# A nanobody against peroxiredoxin-6

The target is peroxiredoxin-6: MPGGLLLGDEAPNFEANTTIGRIRFHDFLGDSWGILFSHPRDFTPVCTTELGRAAKLAPEFAKRNVKLIALSIDSVEDHLAWSKDINAYNGETPTEKLPFPIIDDKGRDLAILLGMLDPVEKDDNNMPVTARVVFIFGPDKKLKLSILYPATTGRNFDEILRVVDSLQLTGTKPVATPVDWKKGESVMVVPTLSEEEAKQCFPKGVFTKELPSGKKYLRYTPQP

The starting nanobody, numbered sequentially rather than by an antibody scheme: QVQLQESGGGLVQAGGSLRLSCAASAALSELYKVGWYRQAPGKERAAAAAAFIPLFIFAADSVKGRFTISRDNAKNTVYLQMNSLKPEDTAVYYCAASRGRLGPLDYWGQGTQVTVSS

Every structure and binding effect here is computed rather than measured.

## The binding loops

The first mutant combines Y32V, F58Y and G103S. In the parent, the best design so far, Tyr32 of CDR1 rests on target Pro174 and Val190, Phe58 of CDR2 lies along target Glu196, Glu197 and Gln200, and Gly103 of CDR3 grazes target Thr192. Do these edits help or hurt binding?

They are predicted to hurt, so the parent stays. No reliable pose emerges, leaving no contacts to show which edit is responsible.

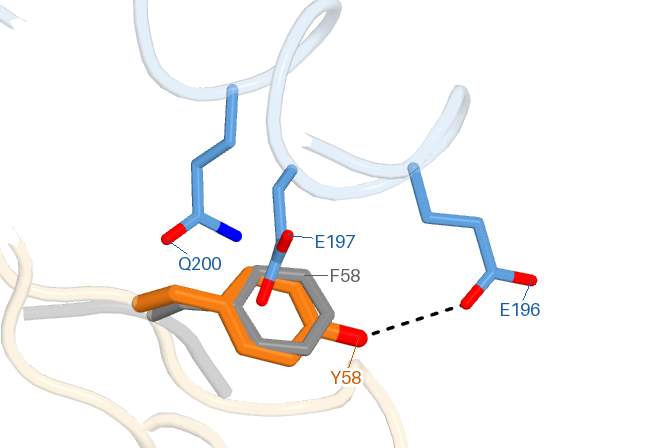
F58Y beside target Glu196, Glu197 and Gln200, with the old side chain gray, the new one orange and target residues blue. In every panel, a dashed line is a polar contact in that particular model; some don't hold up in repeat predictions, and the text doesn't count them.

Binder Glu30 has no steady partner, Tyr32 meets target Pro174 and Val190, and binder Leu55 touches target Thr172. Are E30D, Y32F and L55E together bad news for binding?

No, the prediction is good news, and this mutant becomes the parent. Asp30 and Glu55 form salt bridges with target Lys142 and Lys173 respectively, while Phe32 adds target Leu193. Binder Phe52 takes over from Ile53 against target Leu193 and Glu197. Charge pairing and better nonpolar packing may both contribute.

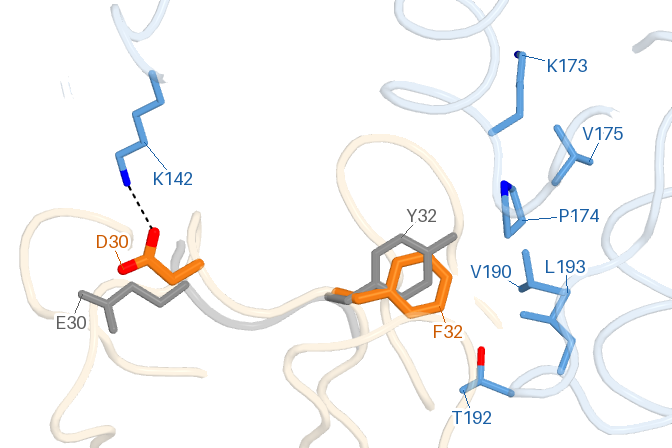
Y32F and E30D with target Lys142, Pro174, Val190 and Leu193.

In CDR2, Phe56 sits against target Lys173, Pro174 and Cys201, and Phe58 covers the target helix at Glu196, Glu197 and Gln200. What do F56I and F58M do to the strength of the complex?

They weaken it in the model and are dropped. Ile56 keeps only target Pro174, Met58 trades target Glu196 for Cys201, and binder Phe32 loses target Leu193. Broad rings probably cover this surface better than aliphatic chains.

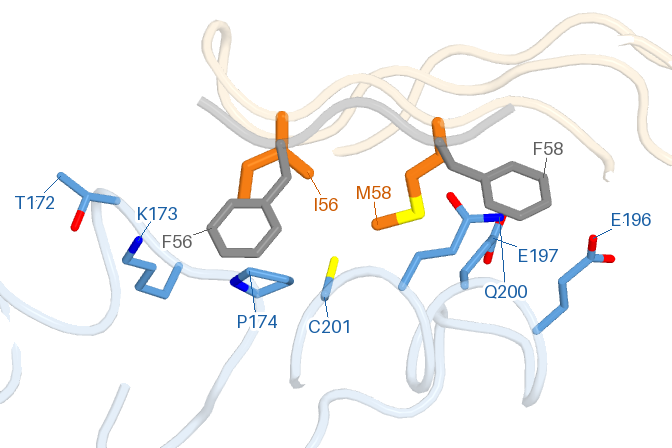
F56I and F58M with target Lys173, Pro174, Glu197, Gln200 and Cys201.

Binder Phe52 touches target Leu193 and Glu197. Arg101 in CDR3 leans on target Val190 and hydrogen-bonds to the target's Thr170 backbone and, through its own backbone, to Thr192. The mutant with F52Y and R101L binds about as well as the parent: true or false?

False; it is predicted to bind far worse and is discarded. Without a dependable pose, the cause could be the added hydroxyl, the leucine or both.

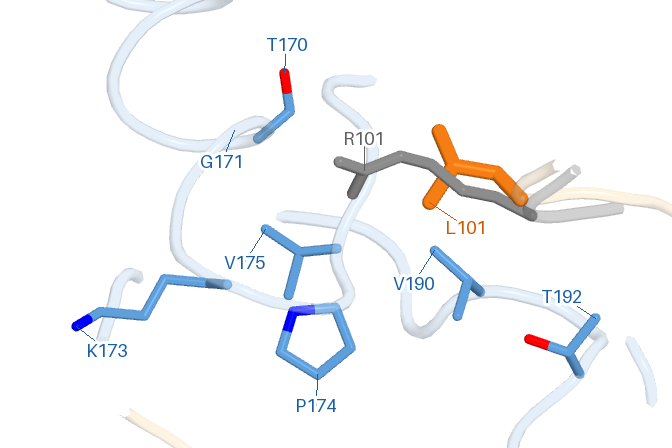
R101L with target Thr170, Val190 and Thr192.

Binder Ala50 and Gly100 only brush target Glu197 and Thr192 respectively, while Phe58 lies along the target helix. What consequence do A50T, F58I and G100K have for binding?

Predicted binding becomes much weaker, and the parent stands. The mutant cannot be placed with confidence. Crowding where small residues sit is plausible, as is a cost from losing the ring.

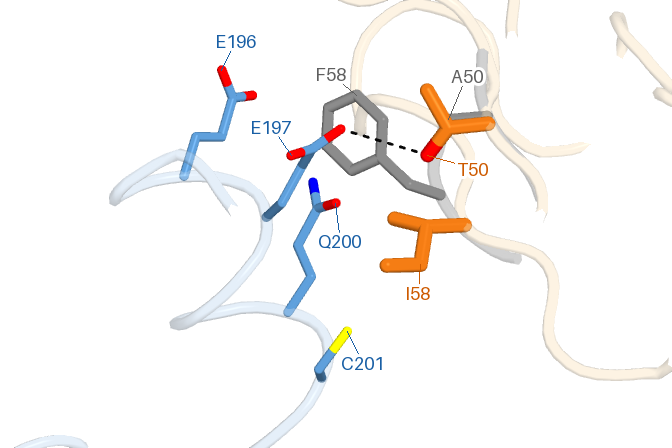
F58I and A50T with target Glu196, Glu197, Gln200 and Cys201.

## CDR3 and the aromatic residues of CDR2

Leu102 in CDR3 rests against target Pro191. What is the likely effect of L102I?

Likely no real change in computed binding, so leucine stays. Ile102 also meets Pro191, and binder Ile53 picks up target Gly171. A nonpolar chain of the same size seems to suit the proline ring equally well.

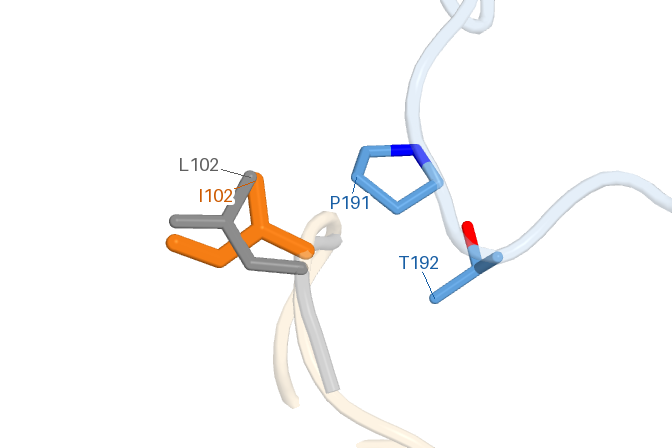
L102I with target Pro191 and Thr192.

Binder Phe52 sits on target Leu193 and Glu197. Does F52W help or hurt binding?

It hurts in the prediction, and phenylalanine is kept. Trp52 holds those contacts and adds target Pro174, but binder Phe32 loses target Leu193 and binder Arg101 loses target Val190. The larger ring appears to gain its contact at its neighbors' expense.

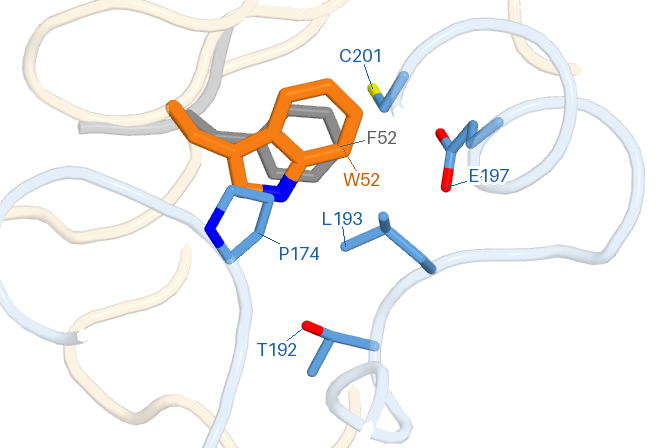
F52W with target Pro174, Leu193 and Glu197.

Binder Phe56 touches target Lys173, Pro174 and Cys201, while Arg101 engages target Thr170, Val190 and Thr192. Would F56Y with R101T be bad news for binding?

No, predicted binding improves, making this the new parent. Tyr56 has the same partners. Thr101 gives up Thr170 but retains Val190 and the backbone hydrogen bonding to Thr192. Binder Asp61 also no longer sits near the like-charged target Glu196, which may ease repulsion, though neither edit can be credited alone.

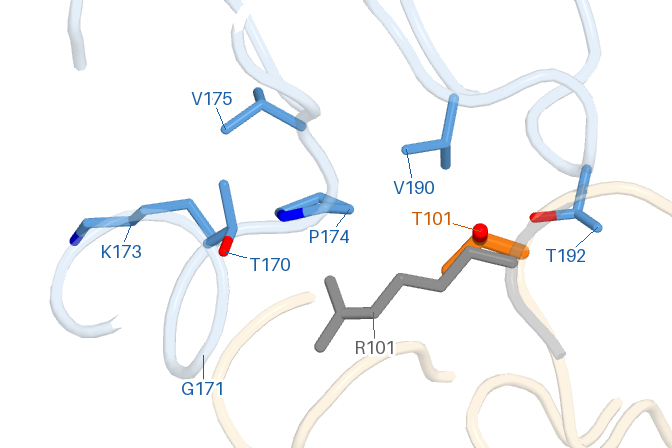
R101T with target Thr170, Val190 and Thr192.

Binder Phe58 still lies across target Glu196, Glu197 and Gln200. What does F58Y alone do to the strength of the complex?

Nothing notable in the model, and the parent is unchanged. Tyr58 touches the same residues, so the hydroxyl seems to add little. This suggests that the first mutant suffers from Y32V or G103S, although its parent differs.

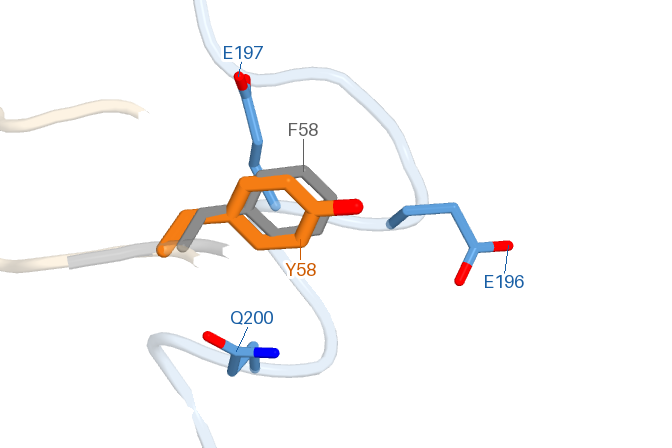
F58Y with target Glu196, Glu197 and Gln200.

F58N removes that ring from the target helix, and T101Y replaces the threonine contacting target Val190 and Thr192. This mutant and the parent bind about equally: true or false?

False; modelled binding is far worse, and both edits are dropped. No trustworthy pose results. Asparagine may cover the helix poorly, or tyrosine may crowd the backbone pairing with target Thr192.

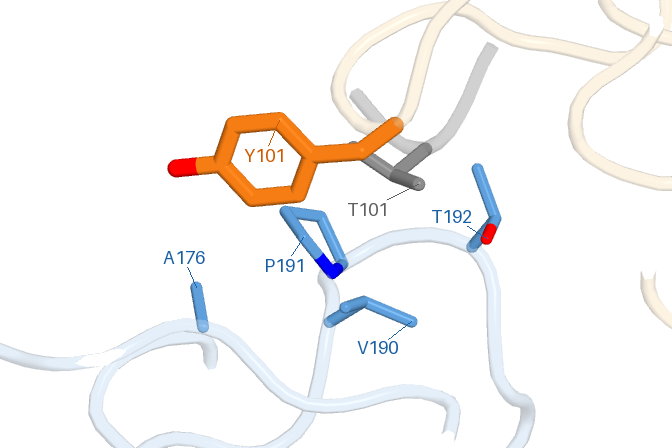
T101Y with target Ala176, Val190, Pro191 and Thr192.

Binder Phe52 now touches target Leu193, Glu197 and Cys201, whereas Ile57 hardly reaches target Gln200. What consequence do F52H and I57M have for binding?

It is predicted to weaken, so the parent stays. His52 gains a hydrogen bond to Glu197 but loses Cys201, and Met57 remains peripheral. Binder Phe32 loses target Thr192 and Leu193, and binder Asp61 again approaches target Glu196. Added hydrogen bonding apparently fails to repay the lost packing.

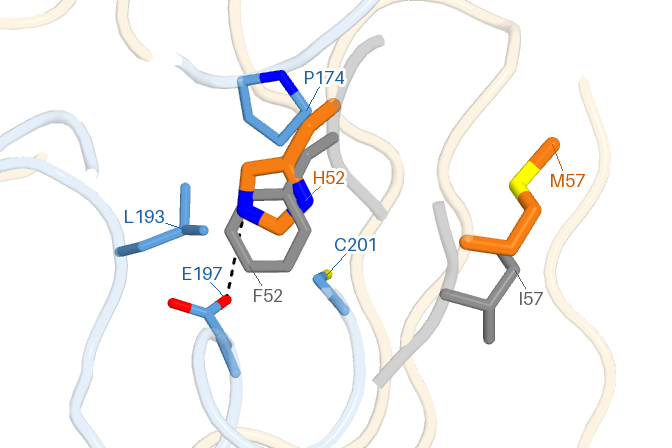
F52H and I57M with target Pro174, Leu193, Glu197 and Cys201.

## CDR1 and CDR3 around target Thr192

Binder Phe32 nestles among target Pro174, Val190, Thr192 and Leu193. Lys33 bonds to the target's Thr192 backbone and forms a salt bridge with its Glu197, and the backbone of binder Ala59 bonds to target Gln200. What is the likely effect of F32Q, K33H and A59L?

A large loss of binding is predicted, and none is kept. The pose is too uncertain to read, but removing both a nonpolar anchor and a charge pair is a plausible cause.

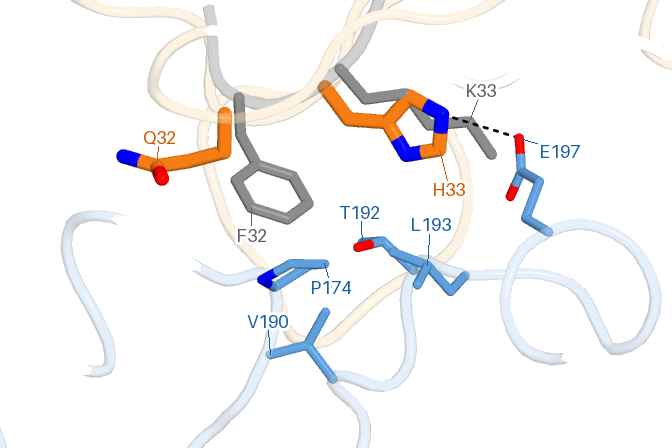
F32Q and K33H with target Pro174, Val190, Thr192, Leu193 and Glu197.

In CDR3, Ser98 skims target Thr192, while Thr101 bonds to it and touches target Val190. Do S98V and T101N help or hurt binding?

They hurt computed binding and are set aside. Val98 stays marginal and Asn101 keeps threonine's contacts, so the edited sites do not explain the result. Indirect changes might: binder Phe32 loses target Leu193, and binder Asp61 nears target Glu196.

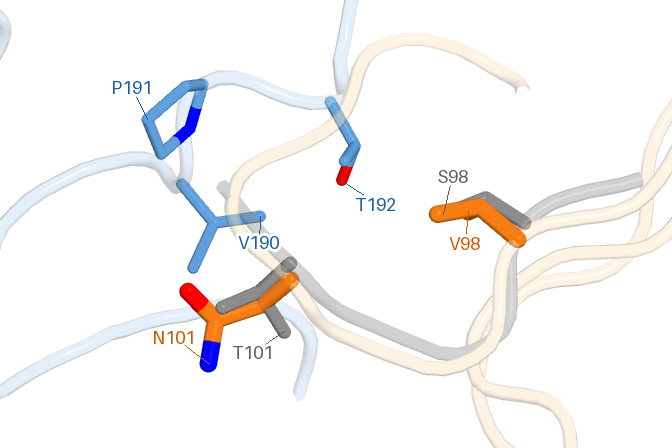
T101N and S98V with target Val190, Pro191 and Thr192.

Binder Lys33 links target Thr192 and Glu197, Tyr56 meets target Lys173, Pro174 and Cys201, and Phe58 covers the target helix. Are K33Q, Y56V and F58Y bad news for binding?

Yes, the prediction is bad news, and the parent remains. Val56 and Tyr58 keep their partners, while Gln33 hydrogen-bonds to Thr192 but cannot form the salt bridge. Binder Phe32 also loses target Thr192 and Leu193. Since F58Y alone is neutral, the lost charge or the smaller residue at 56 is the likelier cause.

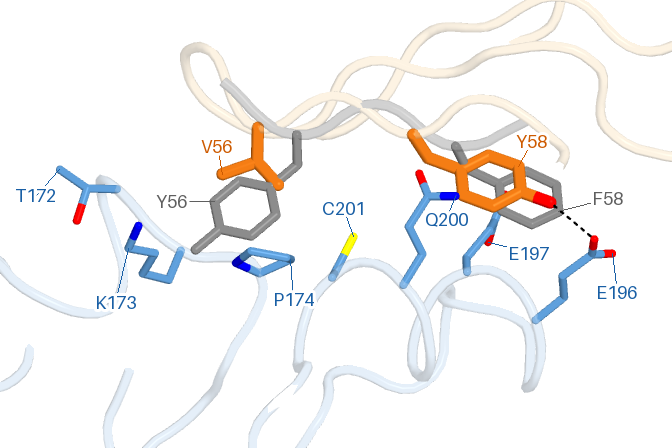
Y56V and F58Y with target Lys173, Pro174, Glu197, Gln200 and Cys201.

Binder Leu102 lies against target Pro191. What does L102K do to the strength of the complex?

It greatly weakens the modelled complex, so leucine is retained. Lys102 only grazes target Pro191 and Thr192, and binder Phe32 loses target Thr192. With isoleucine tolerated here, the position seems to need nonpolar packing, which a charged, water-seeking chain supplies poorly.

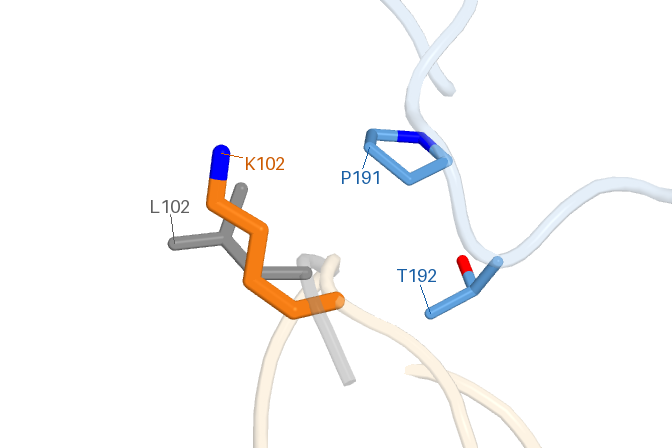
L102K with target Pro191 and Thr192.

## CDR2 near target Lys173 and Pro174

Pro54 in CDR2 makes no lasting contact with the target. The P54G mutant and the parent bind about equally: true or false?

False; the mutant is predicted to bind far better and becomes the parent. Gly54 itself scarcely touches target Thr172, but binder Phe52 and Ile53 both gain target Pro174. Proline restricts the backbone, and glycine's freedom probably lets these neighbors settle onto the target.

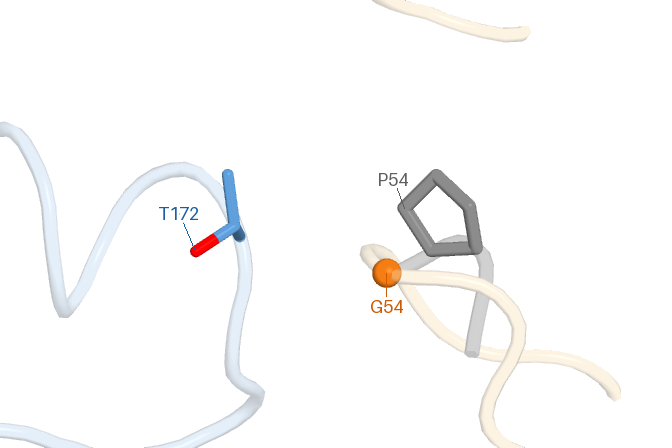
P54G near target Thr172, with the old binder laid onto the new pose.

Binder Ile53 now rests on target Lys173 and Pro174, and Tyr56 touches those along with target Cys201 and Phe202. What consequence do I53P and Y56F have for binding?

It is expected to become much weaker, and the parent is kept. Pro53 makes only glancing contact with target Gly171, Thr172 and Lys173, and Phe56 loses target Phe202. Earlier parents tolerate Phe56, so a loop distorted by proline is the stronger suspect, though neither edit is tested alone.

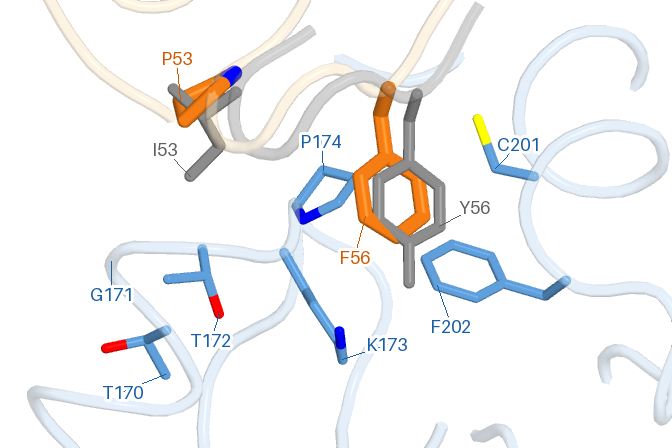
Y56F and I53P with target Lys173, Pro174, Cys201 and Phe202.

## The whole interface

The best design carries E30D, Y32F, P54G, L55E, F56Y and R101T. It has a confidently modelled interface and is predicted to bind far better than the starting nanobody.

Its sequence: QVQLQESGGGLVQAGGSLRLSCAASAALSDLFKVGWYRQAPGKERAAAAAAFIGEYIFAADSVKGRFTISRDNAKNTVYLQMNSLKPEDTAVYYCAASRGTLGPLDYWGQGTQVTVSS

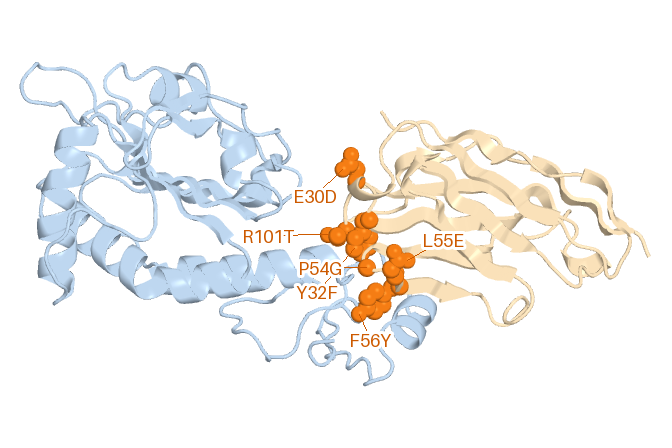
The final complex, with the target pale blue, the binder pale orange and side chains that differ from the start as orange spheres.

The predictions favor a binder that covers target Pro174, Val190, Leu193 and the adjoining helix with aromatic rings: phenylalanine at 32 and 52, tyrosine at 56, and either at 58. Contact between binder Phe32 and target Leu193 disappears in several mutants with weaker predicted binding. Aliphatic side chains at binder 53 and 102 complete the packing, and glycine is strongly favored over proline at 54.

Among polar contacts, the predictions favor binder Lys33 paired with target Glu197 and binder Asp30 with target Lys142; the salt bridge from binder Glu55 is not among the final contacts. The backbones of binder Ala59 and Thr101 bond to target Gln200 and Thr192 respectively. Threonine is the favored residue at 101, though that position changes only alongside others.

Single edits argue against tryptophan at binder 52 and lysine at 102. Combined edits suggest, less firmly, avoiding proline at 53, loss of the charge at 33, and small or polar replacements for the aromatic rings.